# Substitutions in an antibody Fv modelled against a rhodanese-related sulfurtransferase

The starting design is an antibody Fv that sits across a largely helical face of a rhodanese-related sulfurtransferase from Thermoactinomycetaceae. All structures are predicted, and the effect of each substitution is inferred from a computed assessment of the interface rather than measured.

Target: MSEQGGIHRISAHSFAEKYSRGKLENALLLDVREPREWEVYHLDGTTLIPLHILPGMLDHLDPEQPVYVFCAHGIRSLQAVQWLYECGYRQVFHVDGGLAEVMLYLEGRGGRGEI

Starting design: VH: QVQLVQSGAEVKKPGASVKVSCKASGYTSTGRRVNWMRQAPGQGLEWMGWIAIKSDKATYADKFQGRVTFTLDTSISTAYMELSRLRSDDTAVYYCARLEAQDGGSFISYWGQGTLVTVSS VL: DVVMTQSPLSLPVTLGQPASISCRSSQSPLDEYSNIYVHWYLQKPGQSPQLLIYLNSNRASGVPDRFSGSGSGTDFTLKISRVEAEDVGVYYCMQLTLYSLTFGQGTKLEIK

Co-folded model of the target and the binder:
Amino acid sequence: MSEQGGIHRISAHSFAEKYSRGKLENALLLDVREPREWEVYHLDGTTLIPLHILPGMLDHLDPEQPVYVFCAHGIRSLQAVQWLYECGYRQVFHVDGGLAEVMLYLEGRGGRGEI
Amino acid sequence: QVQLVQSGAEVKKPGASVKVSCKASGYTSTGRRVNWMRQAPGQGLEWMGWIAIKSDKATYADKFQGRVTFTLDTSISTAYMELSRLRSDDTAVYYCARLEAQDGGSFISYWGQGTLVTVSS
Amino acid sequence: DVVMTQSPLSLPVTLGQPASISCRSSQSPLDEYSNIYVHWYLQKPGQSPQLLIYLNSNRASGVPDRFSGSGSGTDFTLKISRVEAEDVGVYYCMQLTLYSLTFGQGTKLEIK
């Protein structure tokens, strides 16, 4: 089922393209990983809310704002997407493959030869 | 400093209803949920439910579903809890509280002073 | 519904000695990097509950460093390194979920 106002999937490639072009400036980029993982690496412009504290944050977030949800590999973020949808969020996007795949595309675009 | 100030003690007969108020002061309504708890004499804390301030949506603990109603009057920064068909085992101190995780990993905890409701025949 | 189970329910302690309170969540974490987050409260006699520890291990403002929290998975512990007279009261662990907020049964700490 396609949809307006529901749960959507976005590939890591498409997310990385939008991110690198500045097309996600009006969206919440929601990282549901743990602080330990964040300390190793994270994307600029994202918001860290670990999965199990997300319920305490739901009424702070704007349910009309597009939300792109990701974790390391795309598994924990499925639970977050379902919770957001159940609580009436209008546009929730699951980033398939998670940050692991997103970073492959971002590094491939600008990171050749860098350490 | 955030304060939650509750209405005064009440004495009720079985079968009546009670409505407890919880007025917030000292902040500009950035709170996300108002929780309601109760505590019978000598007993532990029991969560009754919450109401989300932004959506005005209440969630009730199963035990209280059908007997409790949460409402808001945001114009005066006040939440209400109404418990109906009172029984003697509803005798308790009733608390409102804001208990929420915040972005950046902090956690807030603000409690009202409690409202004693006594139900006696 | 999530259930939080505390142990012990009654904890008499000699002044100056350590105390330890356990809490277990019935919820399972999703993987080794996910945490269940638990908060600890103290209700002193005649008072509203006050936050001691949030998100497993962070001390709330004004809480002495003799209080510490730890744990992962489903098992969490509050420790008091040296019990003082002002520590008397009932200790609660609490978990916040999407649909509910759950307190443990409480642990009454008393000075022997």

Binder residues carry H: or L: for the heavy or light chain, each numbered sequentially; target residues have no prefix.

The heavy chain lies around Asp59, which forms a salt bridge with H:Arg33 and touches H:Ala52. In the light chain, L:Asn35 and L:Tyr37 hydrogen-bond to Glu34, L:Asp31 pairs with Arg76, and L:Tyr99 hydrogen-bonds to Glu86. L:Leu98 rests on a nonpolar patch formed by Pro55, Leu58, Trp83 and Cys87. Each mutant is compared with the working design, the best sequence up to that point.

## L:L98I

The L:L98I mutant, in CDR-L3, is expected to be a much weaker binder. The leucine lies against Pro55, Leu58, Trp83 and Cys87, whereas the mutant cannot be placed reliably. Isoleucine is similarly hydrophobic but branches closer to the backbone, a shape that may fit poorly in this pose.

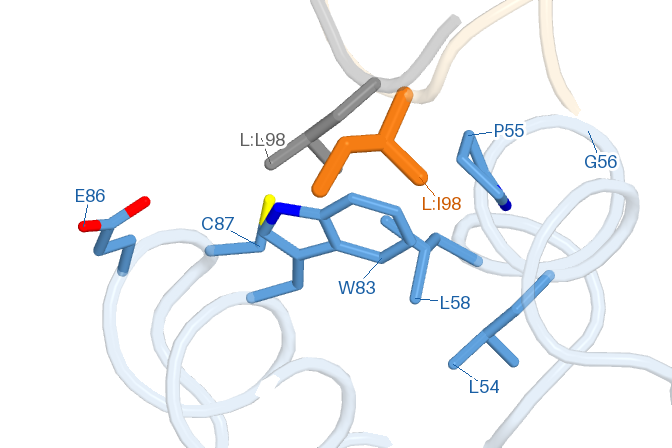
L:L98I laid onto the earlier pose, with the old side chain gray, the new one orange, and target residues including Pro55, Leu58 and Trp83 blue. Here and below, any dashes link polar atoms that lie close in one sampled model; some don't hold up in repeat predictions, and the text doesn't count them.

## L:L30V

With L:L30V in CDR-L1, computed binding goes down sharply. L:Leu30 touches Leu51 and Gln79, and no dependable pose emerges with valine. The shorter side chain may fail to reach these residues.

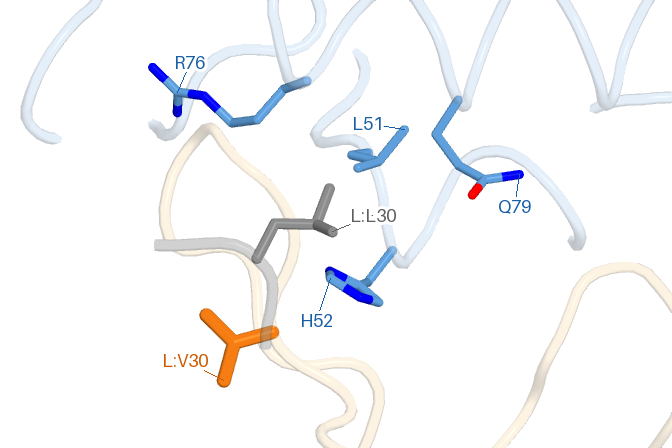
L:L30V laid onto the earlier pose beside Leu51, His52, Arg76 and Gln79.

## H:R33L

H:R33L, in CDR-H1, is expected to enhance affinity greatly and enters the working design. Arginine pairs with Asp59 and hydrogen-bonds to the Pro55 backbone; leucine instead packs against Pro55 and Leu58, and the pose shifts. H:Ala101 gains a backbone hydrogen bond with Gly56, L:Leu96 moves from Gly56 to Pro55, and L:Leu98 replaces L:Leu30 against Leu51. Covering nonpolar surface appears to be worth more than the salt bridge, although the wider rearrangement may contribute.

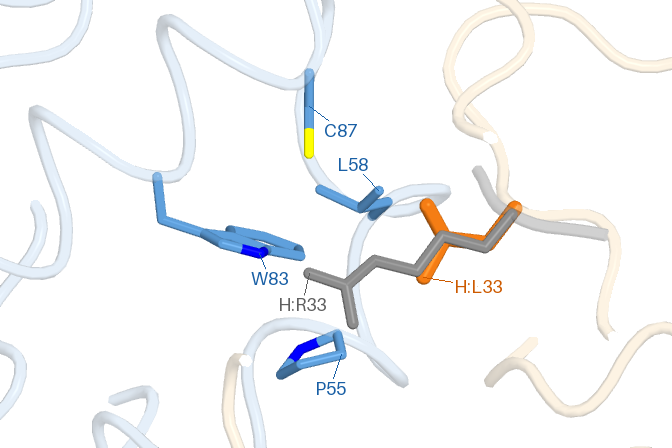
H:R33L near Pro55, Leu58, Trp83 and Cys87, with the old binder laid onto the new pose.

## H:A52S and L:L98R

When H:A52S and L:L98R are combined, the modelled interface deteriorates severely. In the shifted pose, H:Ala52 touches Cys87, while L:Leu98 lies among Leu51, Leu54, Pro55, Gln79 and Trp83. The mutant has no reliable placement. Burying a charge in these mostly nonpolar surroundings is a plausible cause, but its effect cannot be separated from that of the serine.

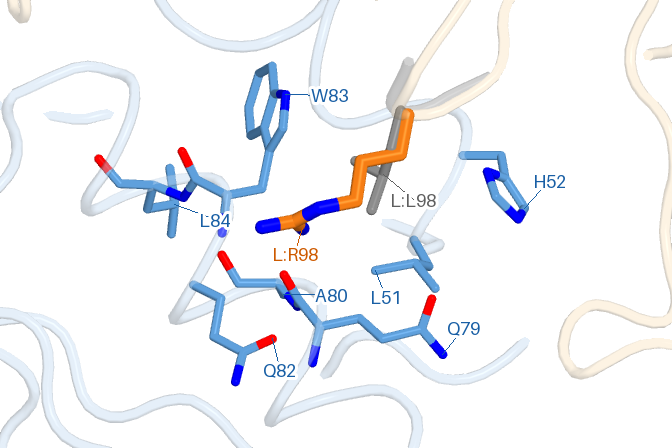
L:L98R laid onto the earlier pose near Leu51, His52, Gln79 and Trp83.

## H:K54L

Computed binding goes up with H:K54L in CDR-H2, and the substitution is carried forward. Leucine keeps the lysine's contacts with Pro63 and Gly88 and adds Tyr89. H:Arg32 also gains packing against Leu58 and a hydrogen bond to Tyr89. The proline and tyrosine rings probably favor a nonpolar neighbor over a flexible, charged one.

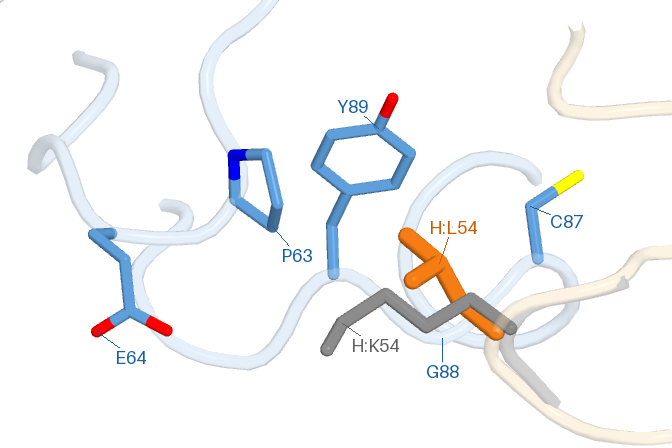
H:K54L beside Pro63, Gly88 and Tyr89.

## L:L98I with H:Leu33 and H:Leu54

In this background, L:L98I leaves computed binding about the same and is not retained. Isoleucine preserves packing against Leu51, Pro55, Gln79 and Trp83, exchanging Leu54 for His52, while the L:Tyr99 hydrogen bond moves from Glu86 to Gln79. The contrast with the starting design suggests that tolerance of a substitution depends on the pose in which it is made.

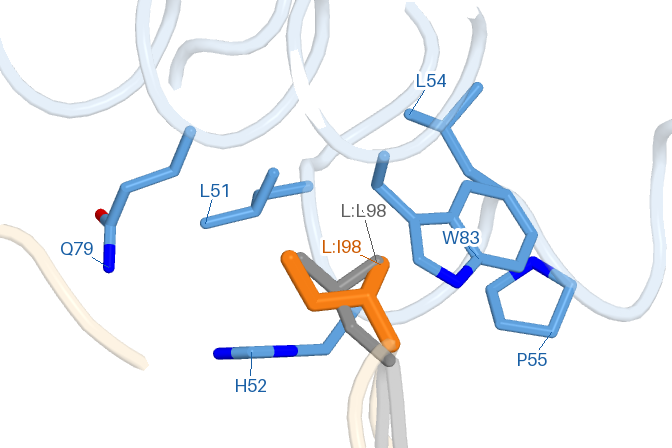
L:L98I among Leu51, His52, Pro55, Gln79 and Trp83.

## H:S55M

H:S55M, in CDR-H2, is expected to reduce affinity greatly. The serine hydrogen-bonds to the Glu86 backbone and touches Cys87; with methionine, the arrangement of the complex is uncertain. Methionine has no hydroxyl to make that bond, and its extra bulk may be difficult to accommodate.

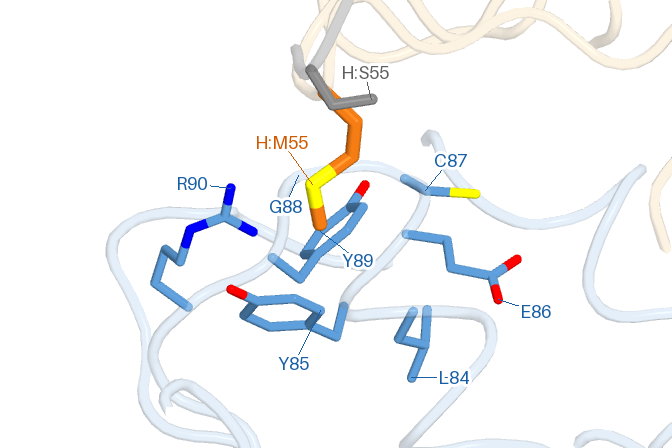
H:S55M laid onto the earlier pose near Glu86, Cys87 and Gly88.

## H:S55R

The H:S55R mutant is expected to be a weaker binder, so serine stays. The backbone hydrogen bond moves from Glu86 to Tyr85, and arginine lies along Tyr85, Glu86 and Gly88, with its charge close to that of Arg90. Repulsion may account for part of the loss, while the replacement bond may explain why it is milder than with methionine.

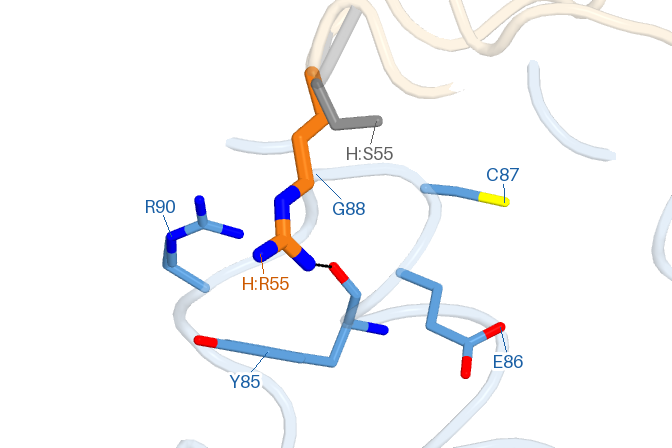
H:S55R beside Tyr85, Glu86, Gly88 and Arg90.

## L:Y37E

The modelled interface deteriorates sharply with L:Y37E in CDR-L1. Tyrosine hydrogen-bonds to Glu34 and covers Pro50 and Ile53, whereas the mutant yields no trustworthy pose. Glutamate lacks the ring and would bring a negative charge toward Glu34, so it probably fails in both roles.

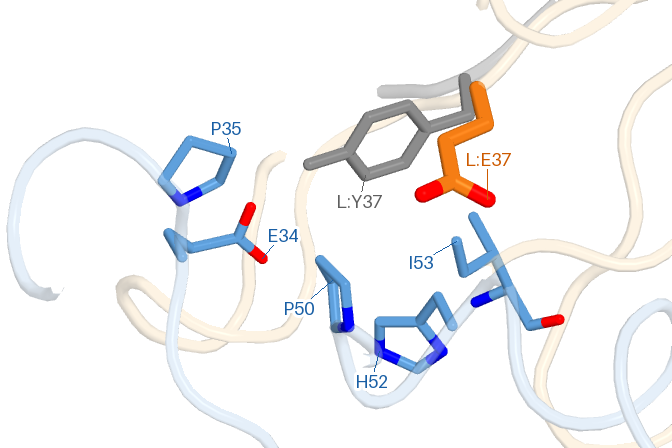
L:Y37E laid onto the earlier pose near Glu34, Pro50 and Ile53.

## H:L54W and L:L96Y

Together, H:L54W and L:L96Y are expected to reduce affinity by a wide margin. H:Trp54 keeps Pro63 but loses Gly88 and Tyr89, and H:Arg32 no longer bonds to Tyr89. L:Tyr96 rests against Gly56, where leucine only grazes His52 and Gly56. Disruption around Tyr89 is a reasonable explanation, although either enlarged side chain could be responsible.

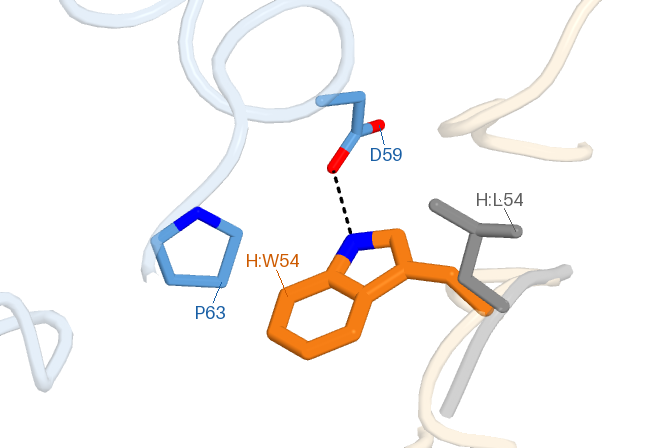
H:L54W near Asp59 and Pro63, with the old binder laid onto the new pose.

## H:S55G

Computed binding goes down steeply with H:S55G. Glycine loses the serine's hold on Glu86 and Cys87 and makes no lasting contact. H:Arg32, H:Ala52 and H:Phe107 also lose interactions with Tyr89, Cys87 and Gly56, respectively. Gains elsewhere, including a bond from H:Lys57 to the Glu86 backbone, do not compensate. Since both larger and smaller residues fare worse, the site seems to favor a short hydrogen-bond donor.

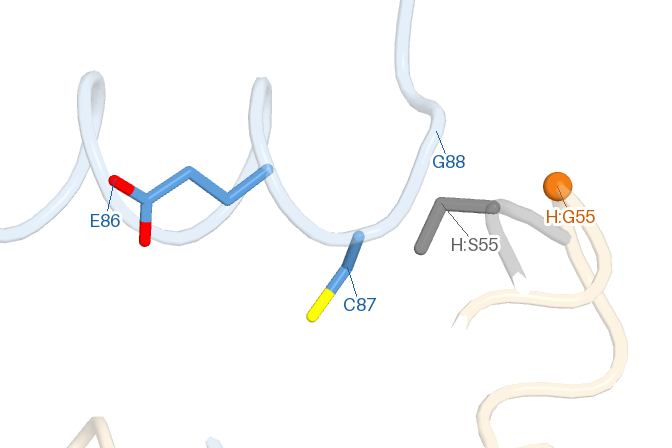
H:S55G beside Glu86, Cys87 and Gly88.

## H:G105T

H:G105T, in CDR-H3, is expected to leave affinity essentially unchanged and is not carried forward. Glycine has no persistent target contact, and threonine only brushes His60. The position appears too peripheral for this small addition to matter.

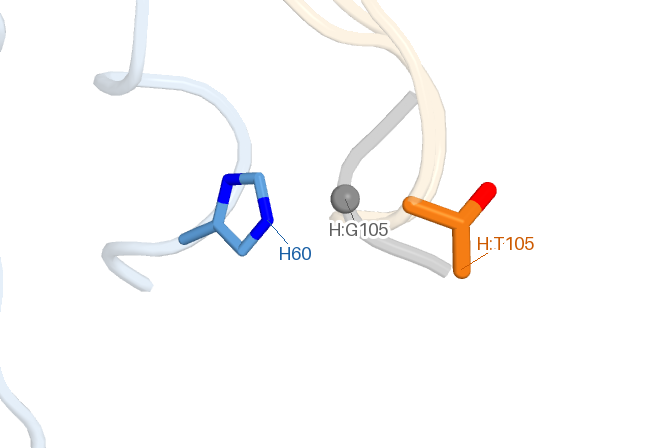
H:G105T near His60.

## H:E100D and L:E32D

With H:E100D and L:E32D, the modelled interface improves, and both join the working design. Each shortens an acidic side chain while preserving its charge. H:Asp100 touches Gly56 as the glutamate does, and L:Asp32 makes a glancing contact with Arg76 where L:Glu32 has no steady partner. Elsewhere, H:Gln102 gains packing against Met57, L:Tyr99 against Glu86, and L:Asn35 adds a backbone hydrogen bond to Glu34. The direct contacts do not explain the gain, and neither substitution can be credited alone.

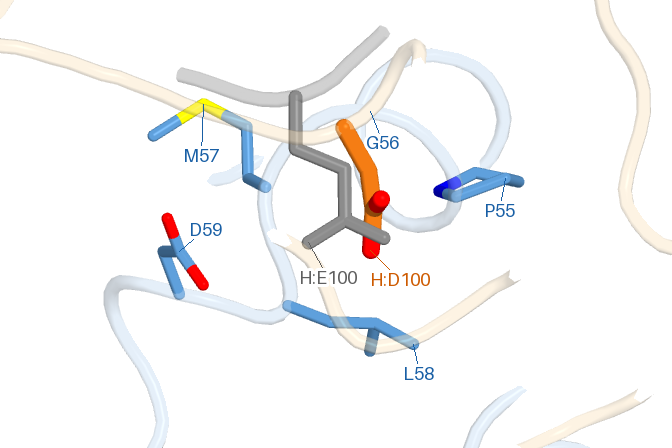
H:E100D beside Pro55, Gly56 and Met57.

## L:N35K

L:N35K, in CDR-L1, is expected to reduce affinity. Asparagine hydrogen-bonds to Glu34 through both side chain and backbone; lysine merely touches it, forming no salt bridge despite the opposite charge. The heavy chain gains some packing, but loses the bonds from H:Gly31 to Asp59 and from H:Arg32 to Leu58. Hydrogen-bond geometry seems to matter more here than complementary charge.

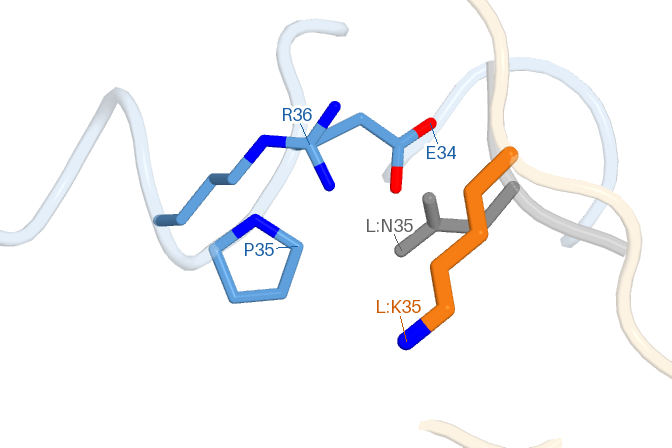
L:N35K beside Glu34, Pro35 and Arg36.

## L:L98I with H:Asp100 and L:Asp32

Made in the current working design, L:L98I has little effect on computed binding, and leucine is kept. Isoleucine maintains the contacts with Leu51, Pro55, Gln79 and Trp83 and adds His52. L:Tyr99 again trades its Glu86 bond for Gln79 and leaves Trp83, while H:Gln102 loses Met57. These gains and losses appear to cancel.

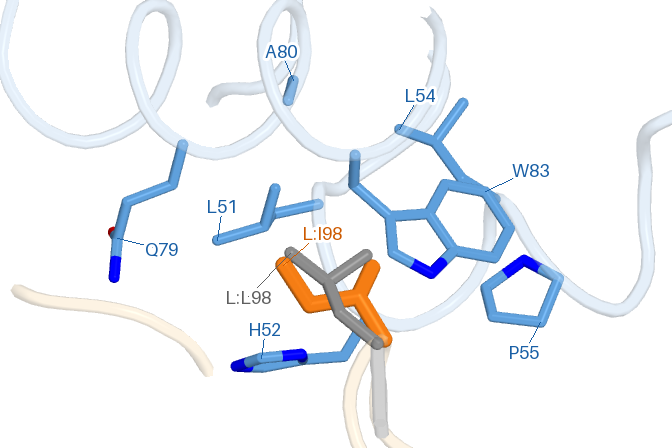
L:L98I with Leu51, His52, Pro55, Gln79 and Trp83.

## H:R32I

The H:R32I mutant, in CDR-H1, is expected to be a far weaker binder. Arginine lies against Leu58 and Pro63 and hydrogen-bonds to Tyr89 and the Leu58 backbone; with isoleucine, no convincing pose is found. Unlike its neighbor H:Leu33, this residue probably needs both length and a polar tip.

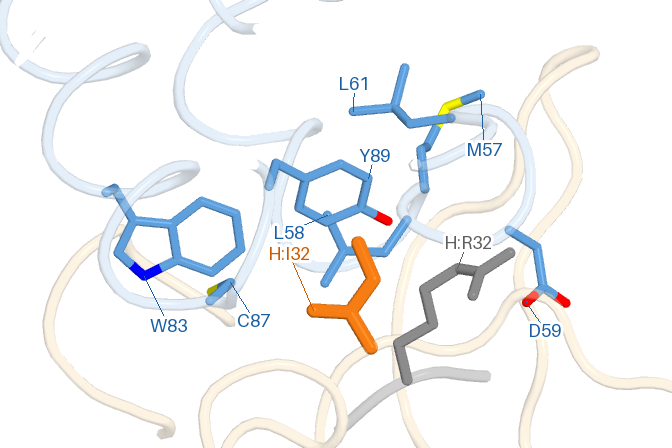
H:R32I laid onto the earlier pose near Leu58, Asp59 and Tyr89.

## The final design and what the target favors

The best design overall carries H:R33L, H:K54L, H:E100D and L:E32D, and is expected to be a much stronger binder than the start. Its interface is predicted with confidence.

Final design: VH: QVQLVQSGAEVKKPGASVKVSCKASGYTSTGRLVNWMRQAPGQGLEWMGWIAILSDKATYADKFQGRVTFTLDTSISTAYMELSRLRSDDTAVYYCARLDAQDGGSFISYWGQGTLVTVSS VL: DVVMTQSPLSLPVTLGQPASISCRSSQSPLDDYSNIYVHWYLQKPGQSPQLLIYLNSNRASGVPDRFSGSGSGTDFTLKISRVEAEDVGVYYCMQLTLYSLTFGQGTKLEIK

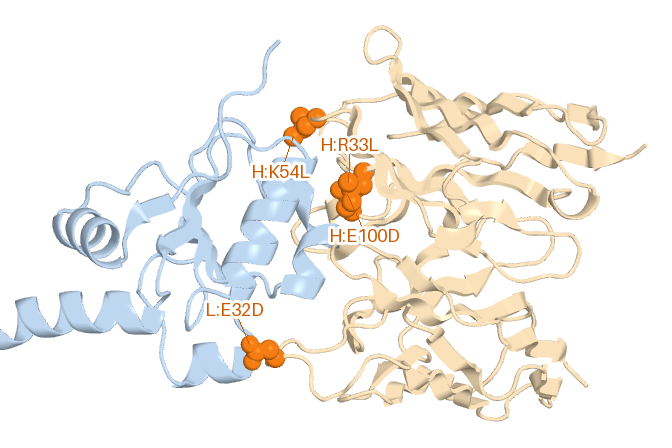
The whole final complex, with the target pale blue, the binder pale orange, and side chains that differ from the start as orange spheres.

The predictions favor a nonpolar center built from medium-sized aliphatic side chains. H:Leu33 covers Leu58 and Trp83, H:Leu54 meets Pro63, Gly88 and Tyr89, and L:Leu98 sits among Leu51, Pro55, Gln79 and Trp83. Isoleucine serves about as well in place of L:Leu98, but only in the shifted pose.

Around this center, they favor precisely placed hydrogen bonds: a long arginine at H:32 for Tyr89 and the Leu58 backbone, a small serine at H:55 for the Glu86 backbone, and L:Asn35 and L:Tyr37 for Glu34, with the tyrosine also covering Pro50 and Ile53. Aspartates at H:100 and L:32 are preferred to glutamates as a pair.

The changes to avoid, on these predictions, are those that remove such bonds or place like charges near Glu34 or Arg90. Also disfavored are arginine at L:98 with serine at H:52, and large aromatics at H:54 and L:96, each tested only in combination. Across this face, the models generally reward fitted nonpolar packing and hydrogen-bond geometry over added bulk or charge pairing.